The target is a YbaB/EbfC DNA-binding family protein from Actinokineospora. Its binding site is mostly helical and largely hydrophobic, bringing together the N-terminal helix, a stretch of loop and the helices toward the C-terminus.

Target sequence: MSTPLHNELATALAELREQQERIALAVDTVAKATTTVTTEDRMVEATVDGQGKLTELKFTGRRWRDLAPKELAARLVEVIGKAQEQSSRSSAEVFAGVMPGGVAPSMFDMSDAATVNAEIGAMFDRAVKEWR

The starting design is an 86-residue minibinder that meets the target with two helices: MEEEEEEEEEKEERLRKILKKILKLIRVILTLNVFLGRVLLALSSSGGGKKAEAYKIQAENITAKIAELQEIVQELIKEMEKIEEA

All structures and outcomes here are computed predictions, with no measurements behind them. Each mutant is compared with the parent sequence, meaning the best design so far.

Q: Binder Ser45 only grazes target Gly50 and Gln51. Is glycine in place of Ser45 an upgrade or a downgrade?

A: Neither; the prediction is a sideways move, and the parent sequence stays. Glycine still brushes target Gln51, which suggests that the serine hydroxyl contributes little.

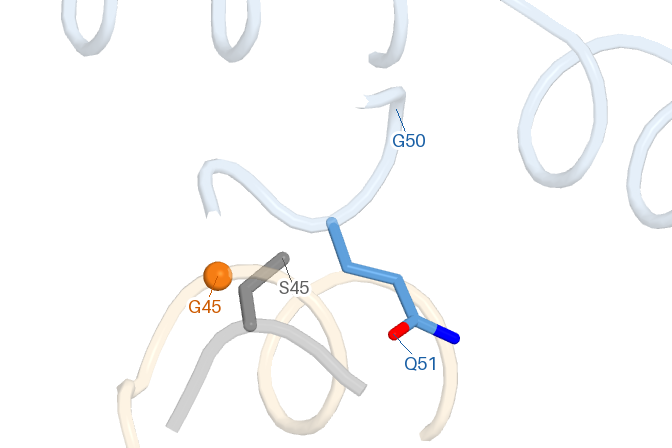
Glycine in place of Ser45 near target Gly50 and Gln51, with the old side chain gray, the new residue orange and the target's residues blue. Dashes in these pictures mark polar contacts in a single prediction; the text goes by what most predictions agree on, which may be fewer bonds.

Q: Binder Lys51 has no lasting contact with the target. With tyrosine in place of Lys51, how well does the mutant bind?

A: About as well as before, by prediction, so lysine stays. Tyrosine does not engage the target either, and presumably has nothing to pack against.

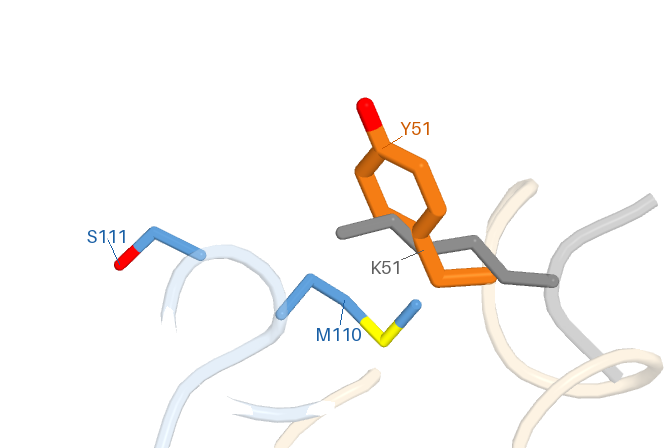
Tyrosine in place of Lys51, shown with target Met110 and Ser111.

Q: Binder Val34 rests against target Ile23, Met99 and Pro100. Does alanine in place of Val34 lose or gain affinity?

A: Neither gain nor loss is predicted, and valine is kept. Alanine touches target Met99 and Phe108, so one hydrophobic contact may make up for others.

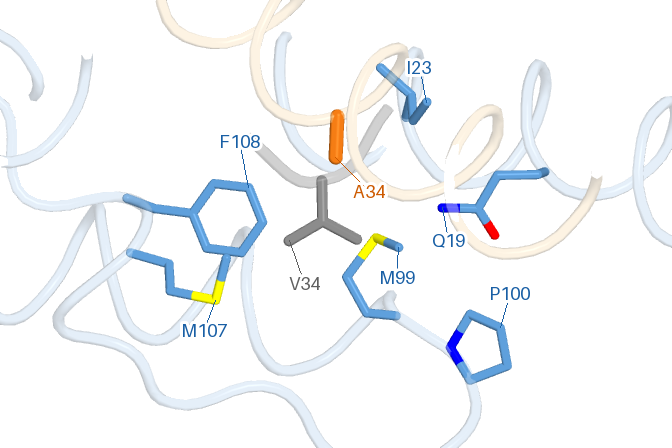
Alanine in place of Val34, among target residues including Ile23, Met99, Pro100 and Phe108.

Q: Ile72, on the binder's second helix, lies against target Trp131. How does binding shift, if at all, with methionine in place of Ile72?

A: Predicted binding shifts upward, and this mutant becomes the parent sequence. Methionine keeps the contact with target Trp131, adds a backbone hydrogen bond with it and reaches target Val128. A longer, unbranched side chain probably follows this hydrophobic surface better. Elsewhere, binder Lys24 gains a salt bridge with target Glu130.

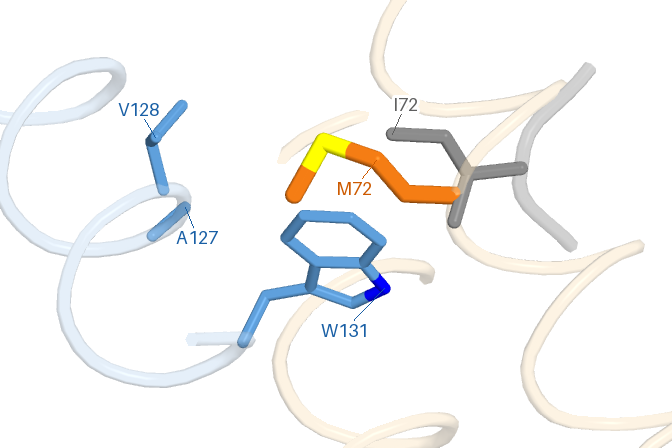
Methionine in place of Ile72, beside target Ala127, Val128 and Trp131.

Q: Binder Leu41 contacts target Val27, Val30, Gln51 and Phe95, while binder Met80 touches target Met1. With phenylalanine in place of both Leu41 and Met80, does binding match, exceed or fall short of the parent sequence?

A: It is predicted to fall short, and neither change is kept. Of leucine's target partners, Phe41 retains only Phe95, while Phe80 merely skims target Leu5 and His6. The ring may fit poorly at position 41, but the paired changes leave the cause open.

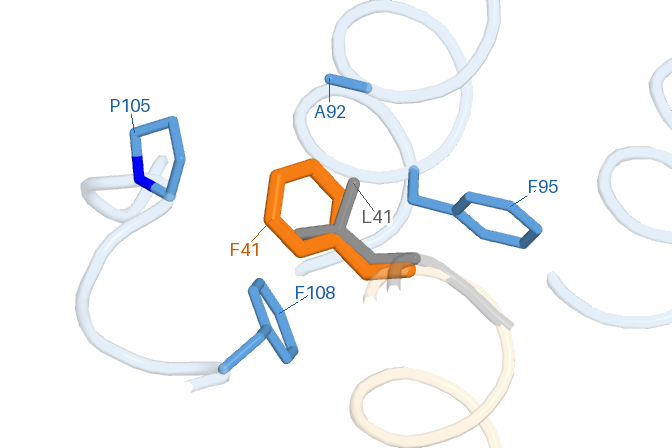
Phenylalanine in place of Leu41 near target Ala92, Phe95, Pro105 and Phe108, with the old binder laid onto the new pose.

Q: Binder Glu84 touches target Met1 and hydrogen-bonds to its backbone. Is methionine in place of Glu84 worth it?

A: Not for binding; no change is expected, and glutamate stays. Methionine still touches target Met1 but loses the hydrogen bond, which seems to count for little at this chain end.

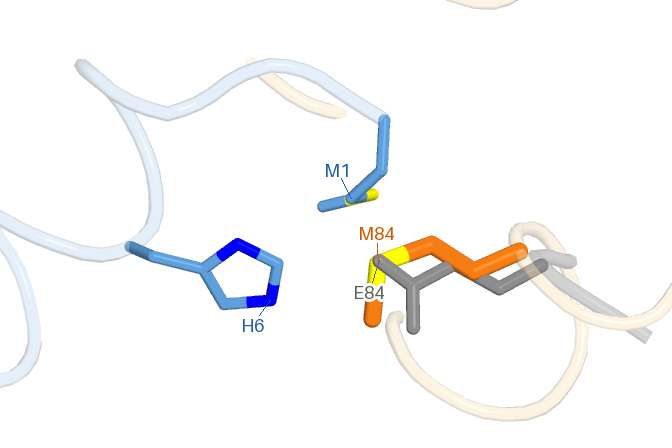
Methionine in place of Glu84, with target Met1 and His6.

Q: Binder Leu19 sits against target Leu5, Glu8 and Leu9, and binder Leu69 against target Phe124. Is phenylalanine in place of Leu19, together with lysine in place of Leu69, an upgrade or a downgrade?

A: A large predicted downgrade, so both leucines stay. The mutant cannot be placed reliably on the target, leaving no new contacts to read. The ring could crowd the target's N-terminal helix, and lysine could bring a charge into hydrophobic packing, but neither effect is isolated.

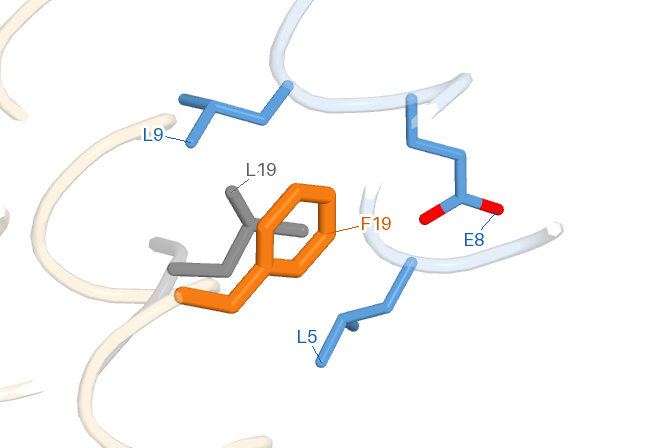
Phenylalanine in place of Leu19, with target Leu5, Glu8 and Leu9.

Q: Binder Leu15 touches target Leu5, and binder Phe35 nestles among target Met99, Met107, Phe108, Val116, Ile120 and Met123. With aspartate in place of Leu15 and methionine in place of Phe35, how well does the mutant bind?

A: Less well than before, by prediction, and it is set aside. The binder shifts, Asp15 makes no stable contact, and Met35 holds only target Ile120 and Met123. Both changes give up hydrophobic packing, so either could be responsible.

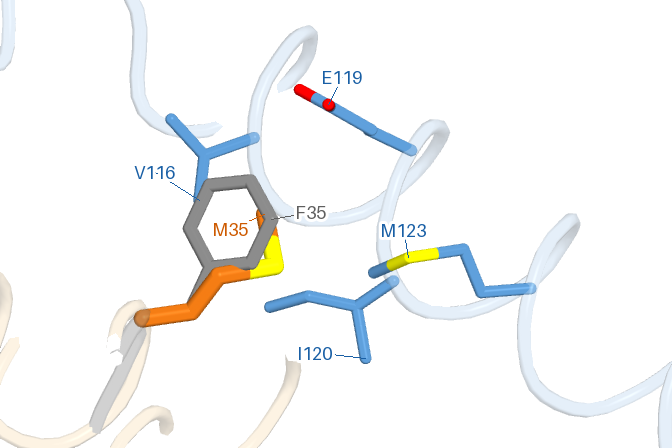
Methionine in place of Phe35 near target Val116, Glu119, Ile120 and Met123, with the old binder overlaid on the new pose.

Q: Binder Leu25 leans on target Ala127. Does alanine in place of Leu25 lose or gain affinity?

A: Predicted affinity neither rises nor falls, and leucine remains. Alanine loses touch with the target, and binder Met72 lets go of target Val128. Those contacts appear dispensable here, so reaching Val128 may not be the whole benefit of Met72.

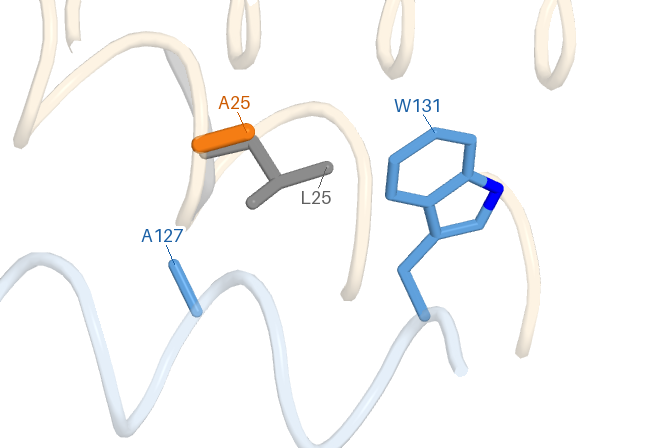
Alanine in place of Leu25, with target Ala127 and Trp131.

Q: Binder Arg38 lies along target Phe95, Phe108 and Met110, and hydrogen-bonds to the Phe108 backbone. How does binding shift, if at all, with phenylalanine in place of Arg38?

A: Modelled binding doesn't shift, and arginine is kept. The ring settles among target Met99, Met107 and Met110. Methionines are good partners for aromatic rings, which may offset the lost hydrogen bond.

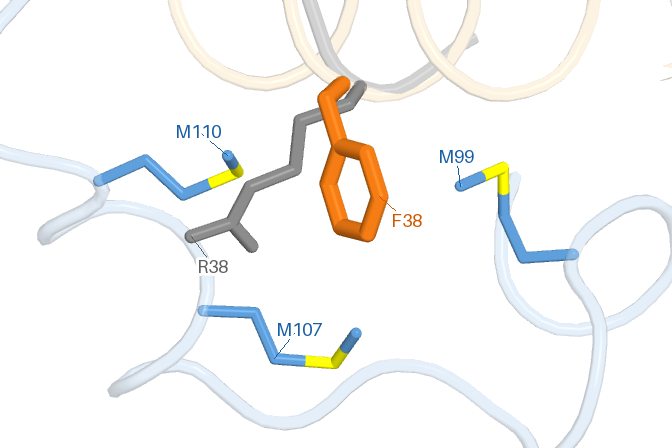
Phenylalanine in place of Arg38 near target Met99, Met107 and Met110, with the old binder laid onto the new pose.

Q: Binder Met80 touches target Met1. With leucine in place of Met80, does binding match, exceed or fall short of the parent sequence?

A: Computed binding falls short, and the change is dropped. Leucine only brushes target Leu9, the pose moves, and binder Glu12 loses its hydrogen bond to target Ser2. The shorter, branched side chain may seat this end of the binder less well.

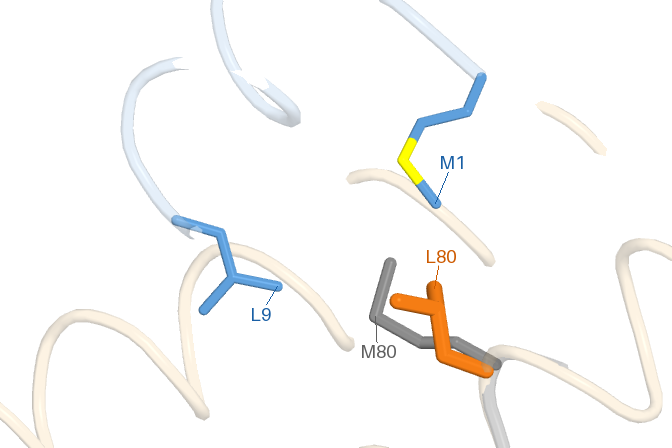
Leucine in place of Met80 near target Met1 and Leu9, with the old binder overlaid on the new pose.

Q: Leu30, on the binder's first helix, contacts target Glu15, Leu16, Gln19 and Pro100, with a backbone hydrogen bond to Gln19. Is lysine in place of Leu30 worth it?

A: Probably, yes. A gain in binding is predicted, and this becomes the parent sequence. Lysine loses target Pro100 but keeps the other interactions and adds a salt bridge with target Glu15. It likely suits this spot because its hydrocarbon stem can pack while its charged tip meets the acid. Nearby, binder Asn33 picks up target Gln19 and Ile23.

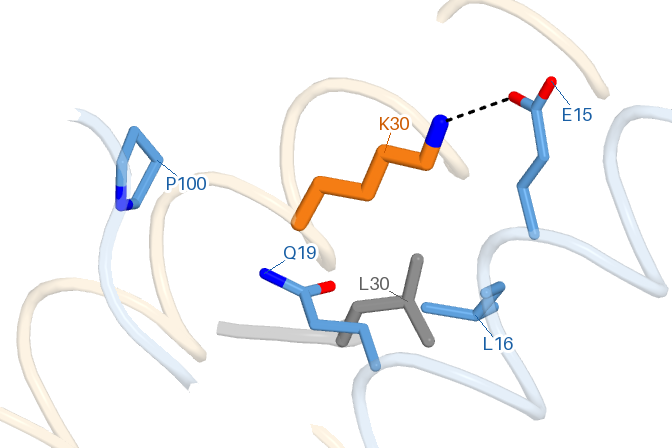
Lysine in place of Leu30, with target Glu15, Leu16, Gln19 and Pro100.

Q: Binder Ala42 makes no consistent contact with the target. Is valine in place of Ala42 an upgrade or a downgrade?

A: A predicted downgrade, so alanine stays. Valine does not engage the target either, so direct contacts don't explain the result. Its branched side chain is less suited to a helix, which may account for disturbances elsewhere, such as binder Ile26 losing target Leu13.

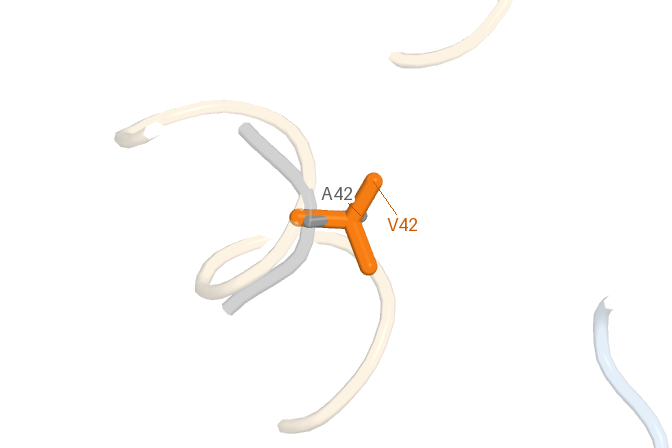
Valine in place of Ala42, with the old binder laid onto the new pose and no target residue close enough to draw.

Q: Binder Met80 still rests on target Met1. With histidine in place of Met80, how well does the mutant bind?

A: It is expected to bind about as well as before, and the parent sequence stands. Histidine just grazes target His6, while binder Leu19 trades target Glu8 and Leu9 for His6, and binder Leu23 takes up target Leu9. These exchanges may roughly cancel.

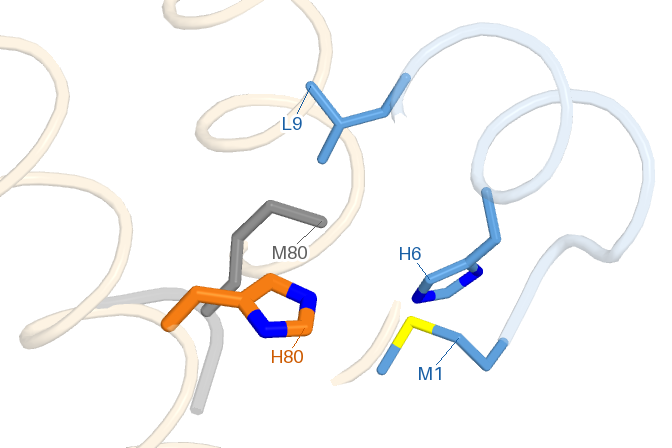
Histidine in place of Met80, with target Met1, His6 and Leu9.

Q: Binder Leu41 now lies against target Ser91, Ala92 and Phe95. Does valine in place of Leu41 lose or gain affinity?

A: It loses predicted affinity, and leucine is kept. Valine meets target Val27, Val30, Gln51 and Phe95, so a lack of partners does not explain the loss. Its shorter reach or weaker preference for helices may matter, as may contacts lost elsewhere, including that of binder Leu25 with target Trp131.

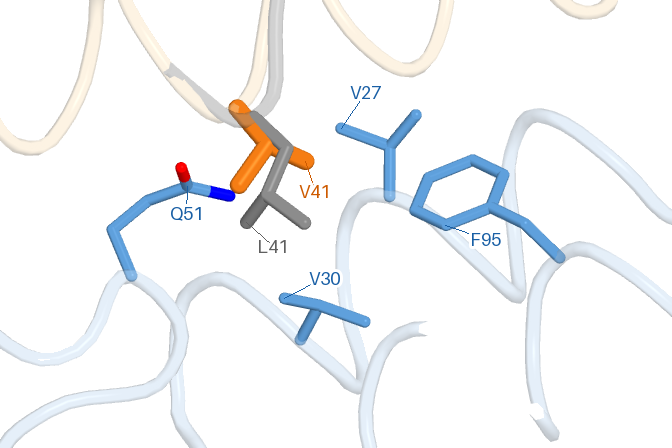
Valine in place of Leu41 near target Val27, Val30, Gln51 and Phe95, with the old binder overlaid on the new pose.

Q: Binder Glu84 still touches target Met1 and hydrogen-bonds to its backbone. How does binding shift, if at all, with serine in place of Glu84?

A: No shift is predicted, and glutamate remains. Serine makes both interactions with target Met1, suggesting that neither length nor negative charge is needed here.

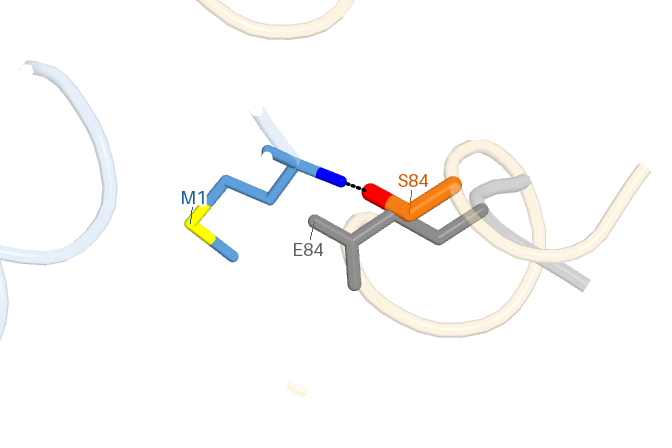
Serine in place of Glu84, beside target Met1.

Q: Binder Thr31 touches target Met123, and binder Met80 touches target Met1. With isoleucine in place of Thr31 and phenylalanine in place of Met80, does binding match, exceed or fall short of the parent sequence?

A: It is predicted to exceed it, and both changes are kept. In a shifted pose, Ile31 joins target Met99, Pro100 and Val103 as well as Met123, while Phe80 lies against target Leu5, His6 and Leu9. Binder Arg27 also gains a hydrogen bond to the backbone of target Gly101. Fuller hydrophobic packing at both positions is a plausible reason, but neither change can take the credit alone. Phe80 also appears in the mutant with Phe41, which is predicted to bind worse.

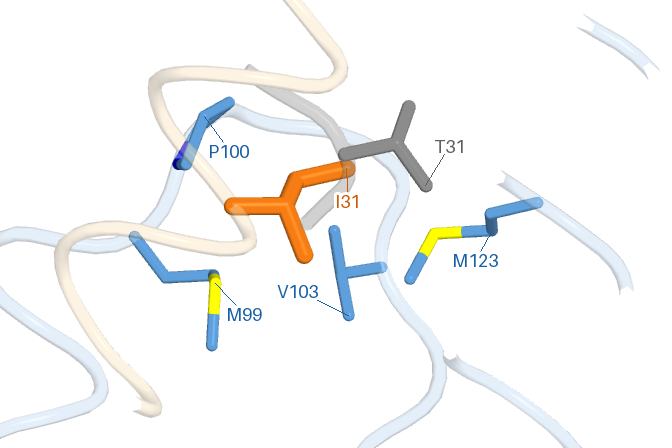
Isoleucine in place of Thr31, with target Met99, Pro100, Val103 and Met123.

This mutant is the best design overall. It carries lysine in place of Leu30, isoleucine in place of Thr31, methionine in place of Ile72 and phenylalanine in place of Met80. Its interface is modelled with confidence, and its predicted binding is far better than the starting design's.

Final sequence: MEEEEEEEEEKEERLRKILKKILKLIRVIKILNVFLGRVLLALSSSGGGKKAEAYKIQAENITAKIAELQEMVQELIKEFEKIEEA

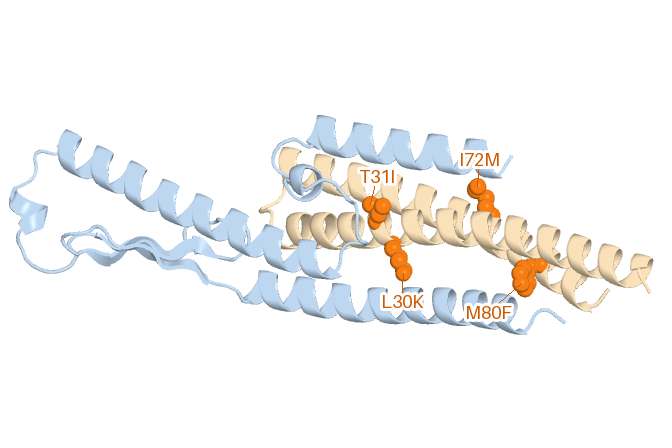
The whole final complex, with the target pale blue, the binder pale orange and the side chains that differ from the start as orange spheres.

Against this target, the predictions favor a long hydrophobic face with polar partners along its edge. On the binder's first helix, Ile31 and Phe35 fill the methionine-rich patch around target Met99, Leu41 meets target Phe95 and its neighbors, and Leu19 covers target Leu5 and Leu9. On the second, Leu69 rests on target Phe124, and Phe80, in company with Ile31, fits against the target's N-terminal helix. The clearest single preferences are a flexible methionine at binder position 72, beside target Trp131, and a long, positive side chain at position 30, beside target Glu15.

Binder positions 25, 34, 38, 45, 51 and 84 tolerate the substitutions tried, with no predicted gain. The predictions argue against valine at 41 or 42 and leucine at 80. They also disfavor phenylalanine at both 41 and 80, aspartate at 15 with methionine at 35, and above all phenylalanine at 19 with lysine at 69.